The target is the CI repressor from Marinomonas, possibly a single domain of it.

Target sequence: MSAIAKAVEVVGSQTGLAKILGVNQSHVWNWLHIHHRCPAKYIRLTALATKGEVSETELLIDHEIARQ

Starting minibinder sequence: SLSLREALGIIASKEDFVTKKATREVEKNAEKFEKGEISAEELQDKVNETLDKDQKEGGEGGSLAADRRLDRLLNSLDSTIMAYDRKKKANQ

This is the structural model for those sequences.
């Protein structure tokens, strides 16, 4: 399971995460299903939204996995 | 096979919390995408805006249950939009 997927699960919804980050839910859907990673711009805010349950490091590692 | 307008209309119309006005707006924007007037990403954004506004005007929104219900609907709509876009690009 990707770190971005874990982050959505911790927050409770894609819509909930999107509201916290100030983006449309469709952006979070694309991160989950198309890119399989949180964009670097939003990594820190996403980690904060999970209250640290998903770290910035975990979110950054998604980028390495997505390259494979 | 269904057009994107027909597919999105069916998906949205199945939900009791979605107004007919919102369903028509989703269909209208799907037609714009089919005509090449907006991108798949712009269609996703417009669908999200339409349903979010519809939910606020209906007096719901902001609860975890309402957000999860909207997620399920938007997951269906978003996956349908992107599947159609992939087929369209593969045929070019």

All structures and effects on binding described here are computed predictions, not laboratory measurements.

What does p.Asp71Tyr, in binder helix 4, do to the starting design, which serves as the reference? Predicted affinity falls sharply. Asp71 rests against target Ser13 and Gln14 and hydrogen-bonds to the Gln14 and Thr15 backbone and the Thr15 side chain, whereas the tyrosine design cannot be placed reliably. The carboxylate probably caps the start of a target helix, where exposed backbone NH groups welcome negative charge. Asp71 stays.

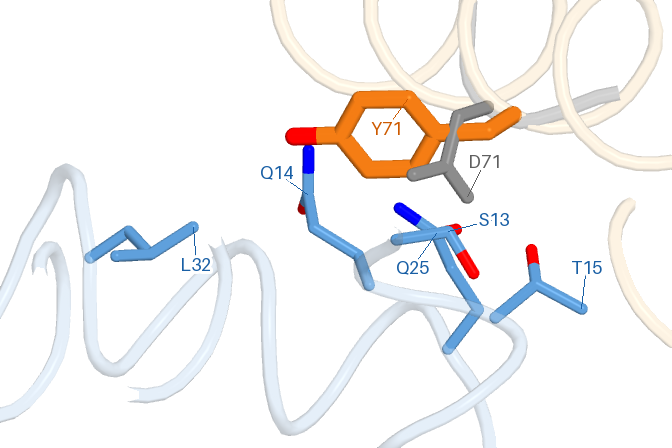
The p.Asp71Tyr design is overlaid on the reference pose, with the old side chain gray, the new one orange, and target Ser13, Gln14, Thr15, Gln25 and Leu32 blue. Dashes in these pictures mark polar contacts in a single prediction; a bond that most other predictions lack is treated as absent in the text.

How does p.Leu64Lys, earlier in the same helix, fare? It is predicted to be tolerated. Leucine lies against Gly12 in a target loop, while lysine only grazes target Val11. A flexible chain can presumably turn its charge toward solvent here. With nothing gained, the reference keeps leucine.

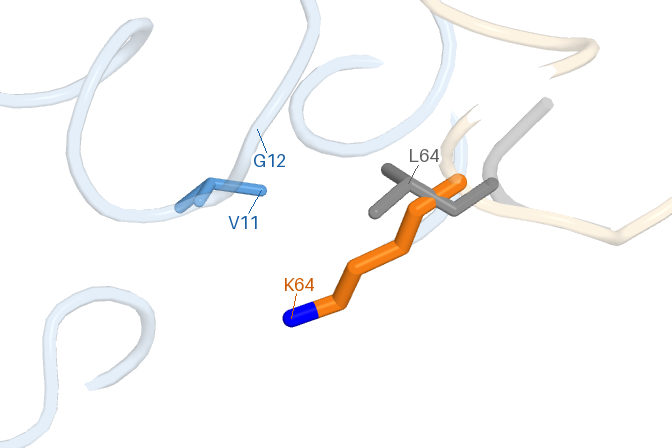
The p.Leu64Lys replacement is shown beside target Val11 and Gly12.

What follows from p.Glu41Ser in binder helix 3? Predicted affinity is essentially unchanged. Neither glutamate nor serine keeps a lasting contact with the target, which likely explains why losing length and charge matters little. Glu41 is retained.

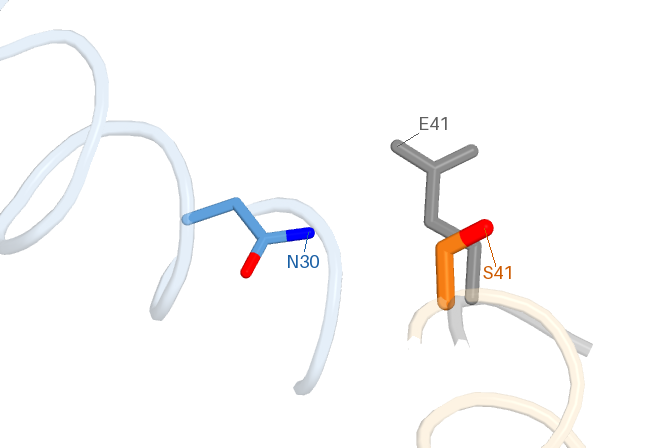
The site of p.Glu41Ser appears with target Asn30.

What happens with p.Asp78Phe in helix 4? Predicted affinity rises greatly. Aspartate sits against target Trp29, and phenylalanine packs against both Trp29 and Ser26. An aromatic ring plausibly suits the broad indole surface better than a carboxylate, which is costly to shield from water. Elsewhere, binder Asn48 gains a hydrogen bond to the target Ser26 backbone, and binder Gln44 stops packing against that serine. This design becomes the reference.

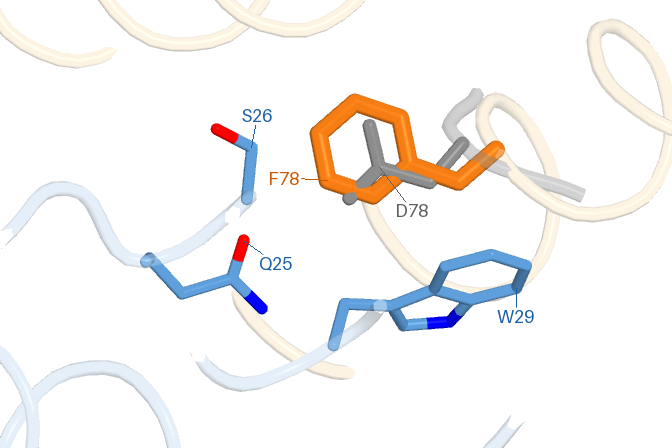
Target Gln25, Ser26 and Trp29 are drawn around p.Asp78Phe.

How does the new reference respond to p.Phe78Gly? The predicted effect is strongly negative. Glycine has no side chain to cover target Ser26 and Trp29, and no dependable binding arrangement emerges. Lost packing and glycine's tendency to loosen helices may both contribute. Phe78 remains.

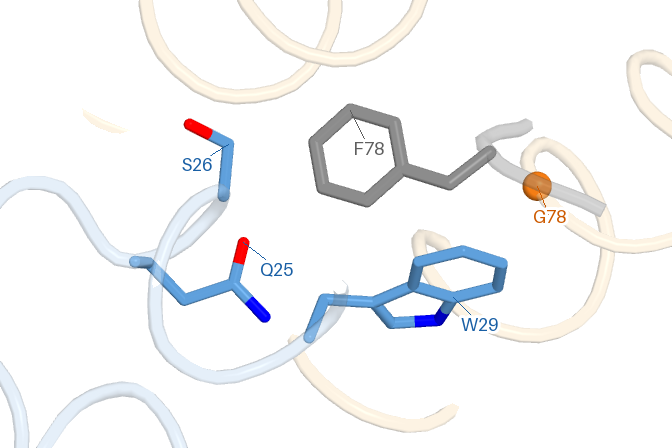
The p.Phe78Gly replacement is seen with target Gln25, Ser26 and Trp29.

What about p.Leu74Ala, one turn back along helix 4? Predicted affinity holds about level. Leucine leans on target Gln25, while alanine merely brushes Gln25 and Trp29, and binder Asn48 loses its bond to the target Ser26 backbone. Neither the packing nor that bond appears essential. The reference is unchanged.

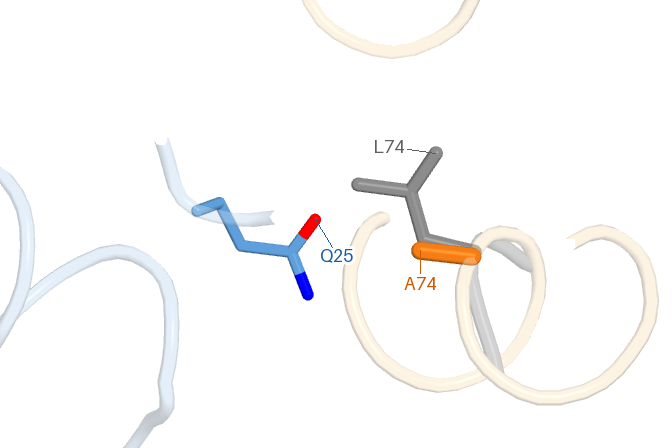
Target Gln25 is shown next to p.Leu74Ala.

What is the effect of p.Asp71Ala? It is predicted to be severely damaging. The hydrogen bonds to target Gln14 and Thr15 vanish, and alanine instead bonds through its backbone to target Gln25. Binder Leu64 and Arg68 lose target Gly12, and binder Asp67 leaves target Thr15. New contacts, from binder Asp45 to target His27 and from binder Asn75 and Phe78 to target Gln25, do not compensate. Since even a small residue fails, the carboxylate itself seems to anchor this region, and it is kept.

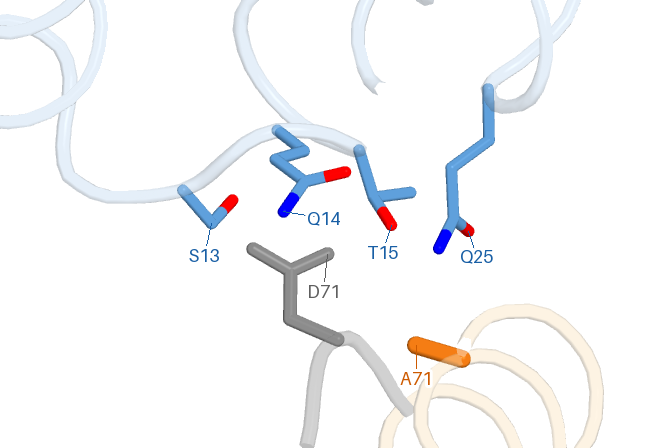
The view of p.Asp71Ala includes target Ser13, Gln14, Thr15 and Gln25.

What does adding a hydroxyl through p.Phe78Tyr do? Predicted affinity decreases. The ring still covers target Ser26 and Trp29, and binder Tyr78 and Asp71 both gain hydrogen bonds to target Gln25. However, binder Asn48 loses its bonds to the backbone of target Gln25 and Ser26. Accommodating the hydroxyl may rearrange nearby polar groups at a net cost. The reference keeps phenylalanine.

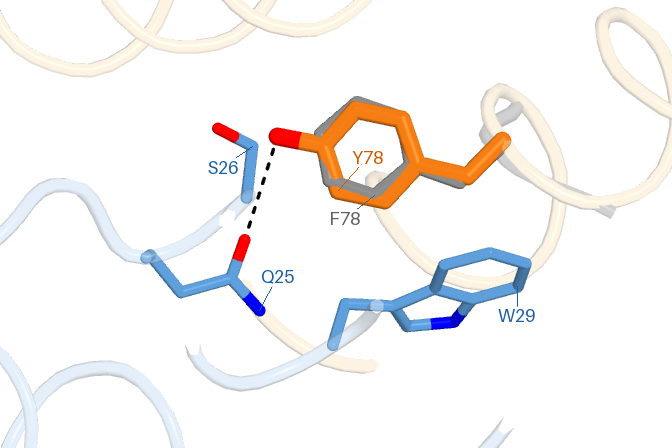
Target Gln25, Ser26 and Trp29 accompany p.Phe78Tyr.

How does p.Asn48Ser in helix 3 compare with the reference? It is predicted to boost binding substantially. Asparagine bonds to the backbone of target Gln25 and Ser26, whereas serine keeps the Ser26 bond and engages Asn24 in the adjoining target loop. The shorter side chain may fit more comfortably where that loop enters a helix. Ser48 joins Phe78 in the reference.

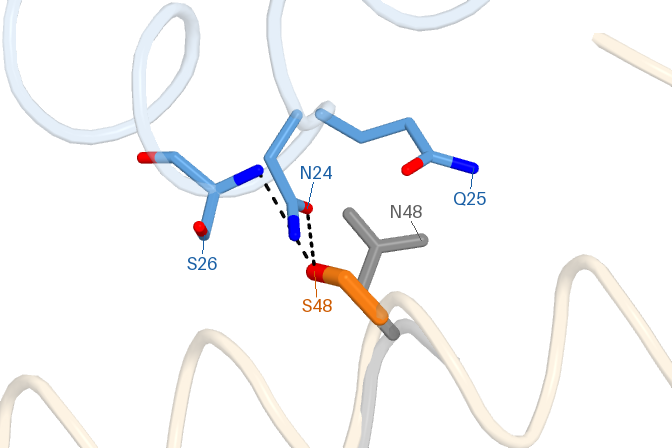
The p.Asn48Ser replacement is drawn with target Asn24, Gln25 and Ser26.

What comes of p.Leu70Asn in helix 4? The predicted effect is neutral. Leucine only skims target Thr15 and Gln25, and asparagine hydrogen-bonds to both. Polar groups must give up water to pair with each other, so the new bonds may simply repay that cost. Leu70 stays.

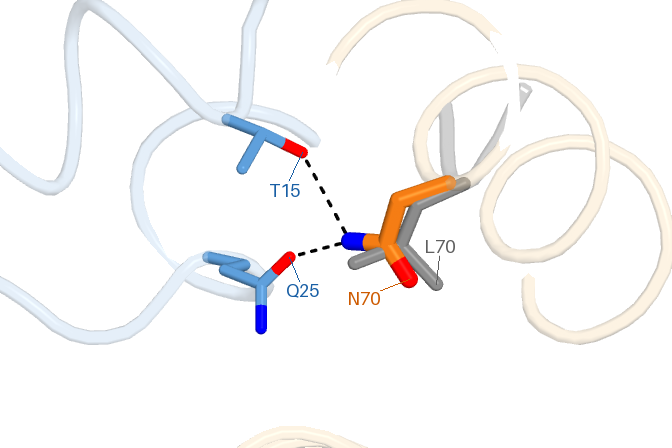
Target Thr15 and Gln25 appear beside p.Leu70Asn.

How does p.Asp71Phe fare in this reference? Predicted affinity decreases steeply. A phenyl ring cannot reproduce aspartate's hydrogen bonds to target Gln14 and Thr15, and the binder's placement becomes uncertain. As with tyrosine, bulk seems no substitute for a helix cap. The replacement is dropped.

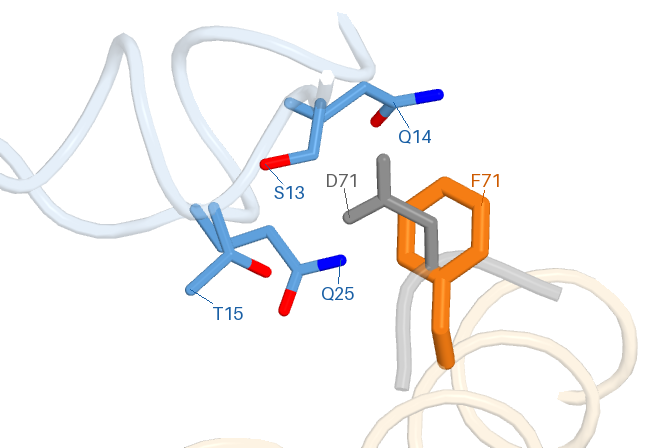
The p.Asp71Phe replacement is shown among target Ser13, Gln14, Thr15 and Gln25.

What does p.Leu64Tyr bring? It is predicted to diminish binding. Leucine's packing against target Gly12 gives way to glancing contact with Val11 and Gly12. Lysine also loses that packing yet is tolerated in the starting design, so contacts alone do not explain the decline. The rigid ring may be harder to accommodate beside the loop. Leu64 is retained.

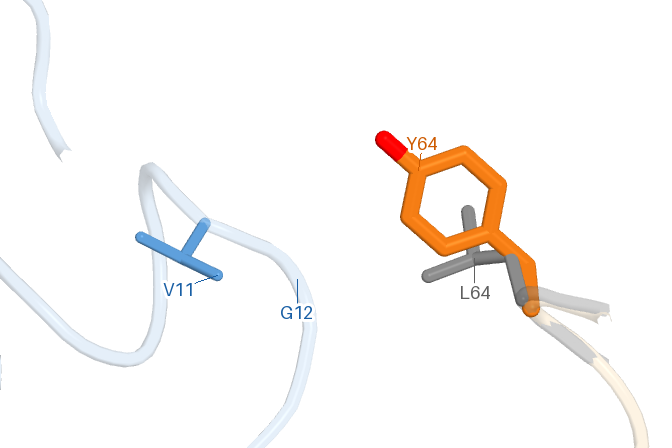
Target Val11 and Gly12 are pictured with p.Leu64Tyr.

What results from the charge reversal p.Asp71Lys? Predicted affinity falls far below that of the reference. Aspartate's network with target Gln14 and Thr15 has no clear successor, as the complex cannot be modelled with confidence. Lysine's charged amine cannot accept hydrogen bonds and probably opposes the partial positive charge at the start of the target helix. Asp71 remains.

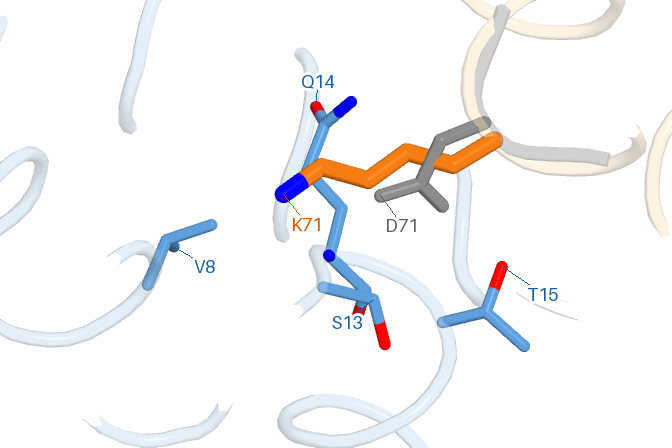
The p.Asp71Lys design is superimposed on the reference pose, with target Val8, Ser13, Gln14 and Thr15.

What happens one turn away, with p.Asp67Lys? The predicted effect is negative and large. Asp67 packs against target Thr15 and forms a salt bridge with target Lys19. Lysine touches both residues but sets like charges together, the likely source of the penalty. A new salt bridge from binder Asp52 to target Lys19 does not rescue the design, and Asp67 is kept.

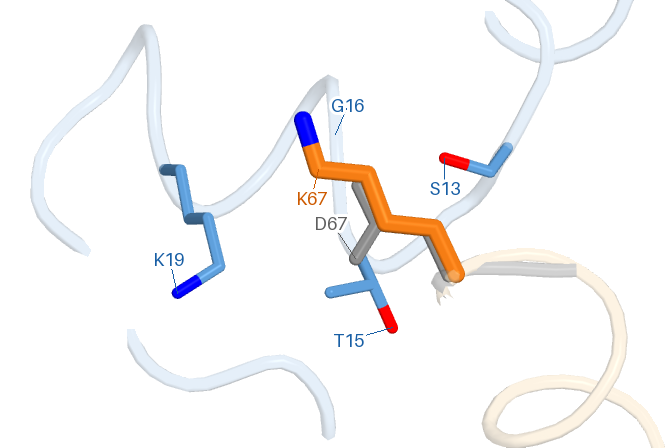
Target Ser13, Thr15, Gly16 and Lys19 are drawn near p.Asp67Lys.

How does the interface respond to p.Asp45Gly in helix 3? The replacement is predicted to be tolerated. Aspartate's hydrogen bond to target Ser26 disappears, as does binder Ser48's bond to that residue's backbone. Glycine's own backbone bonds to target Asn24, perhaps offsetting the losses. The reference stands.

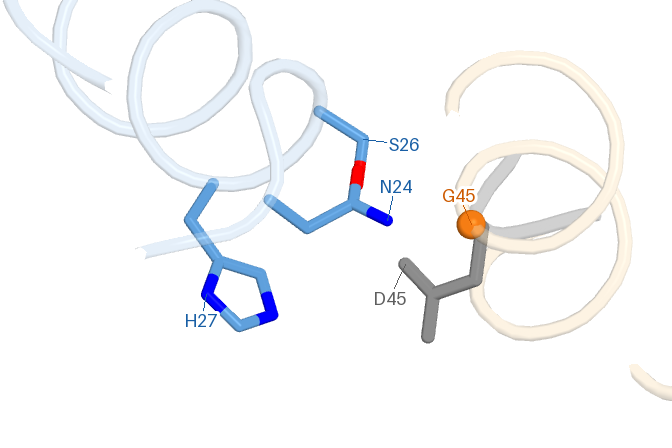
The site of p.Asp45Gly is shown with target Asn24, Ser26 and His27.

What does p.Arg68Ala in helix 4 do? Predicted affinity falls. Arginine hydrogen-bonds to the backbone of target Gly12, whereas alanine makes no persistent contact, and binder Leu64 also comes away from Gly12. The long donor side chain seems to tether this part of the helix to the target loop, and it stays.

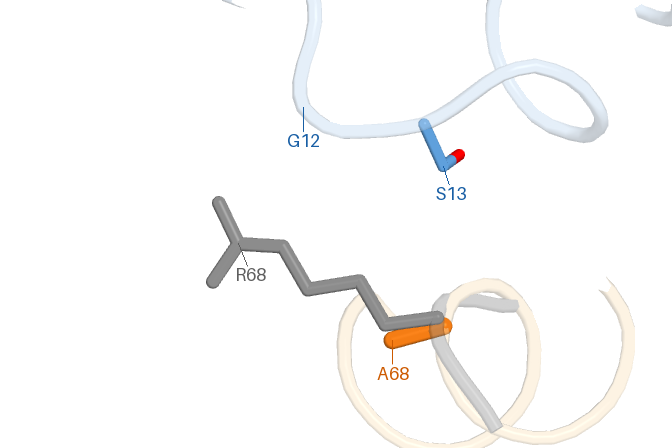
Target Gly12 and Ser13 are displayed with p.Arg68Ala.

How does p.Asp52Gln in helix 3 perform? It is predicted to be advantageous. Aspartate scarcely reaches target Lys19 and Gln25, while glutamine hydrogen-bonds to target Thr15, probably helped by its longer reach and its amide. The binder's Asp45 backbone also gains a bond to target Asn24, and binder Ser48 trades its bond to the target Ser26 backbone for one to Gln25. Gln52 is carried forward.

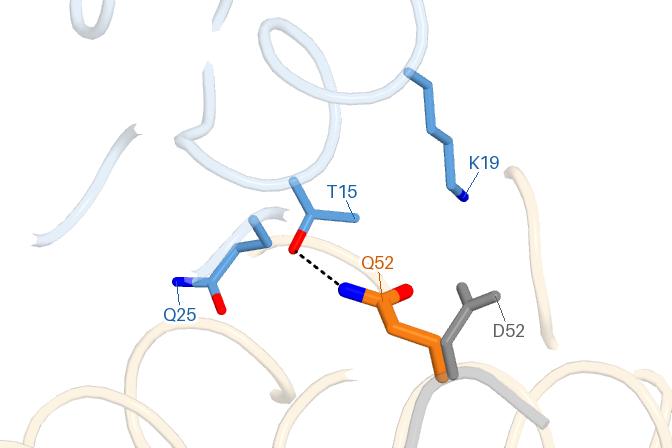
The p.Asp52Gln replacement appears with target Thr15, Lys19 and Gln25.

The best design overall combines p.Asn48Ser, p.Asp52Gln and p.Asp78Phe. Its predicted affinity is far above that of the starting design, and its interface is modelled with confidence.

Final sequence: SLSLREALGIIASKEDFVTKKATREVEKNAEKFEKGEISAEELQDKVSETLQKDQKEGGEGGSLAADRRLDRLLNSLFSTIMAYDRKKKANQ

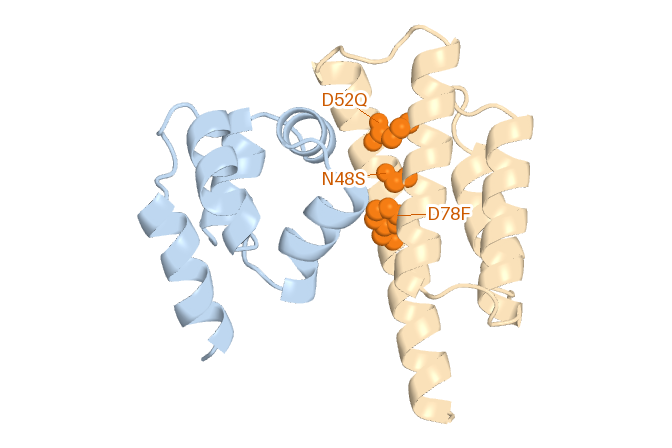
The whole final complex shows the target in pale blue, the binder in pale orange, and side chains that differ from the start as orange spheres.

Against this target, the predictions favor a binder whose helix 4 supplies Asp71 for the helix start at target Gln14 and Thr15, an acidic residue at 67 for target Lys19, and a nonpolar aromatic ring at 78 for target Ser26 and Trp29. Binder Arg68 adds a long hydrogen-bond donor for the target Gly12 backbone. On helix 3, they favor neutral polar side chains of suitable length: a short serine at 48 for target Asn24 and Gln25, and a longer glutamine at 52 for target Thr15. Binder positions 41, 45, 70 and 74 accept the replacements tried without predicted gain. The predictions argue against replacing Asp71, placing lysine at 67, trimming Arg68 to alanine, using tyrosine at 64, or putting glycine, aspartate or tyrosine at 78.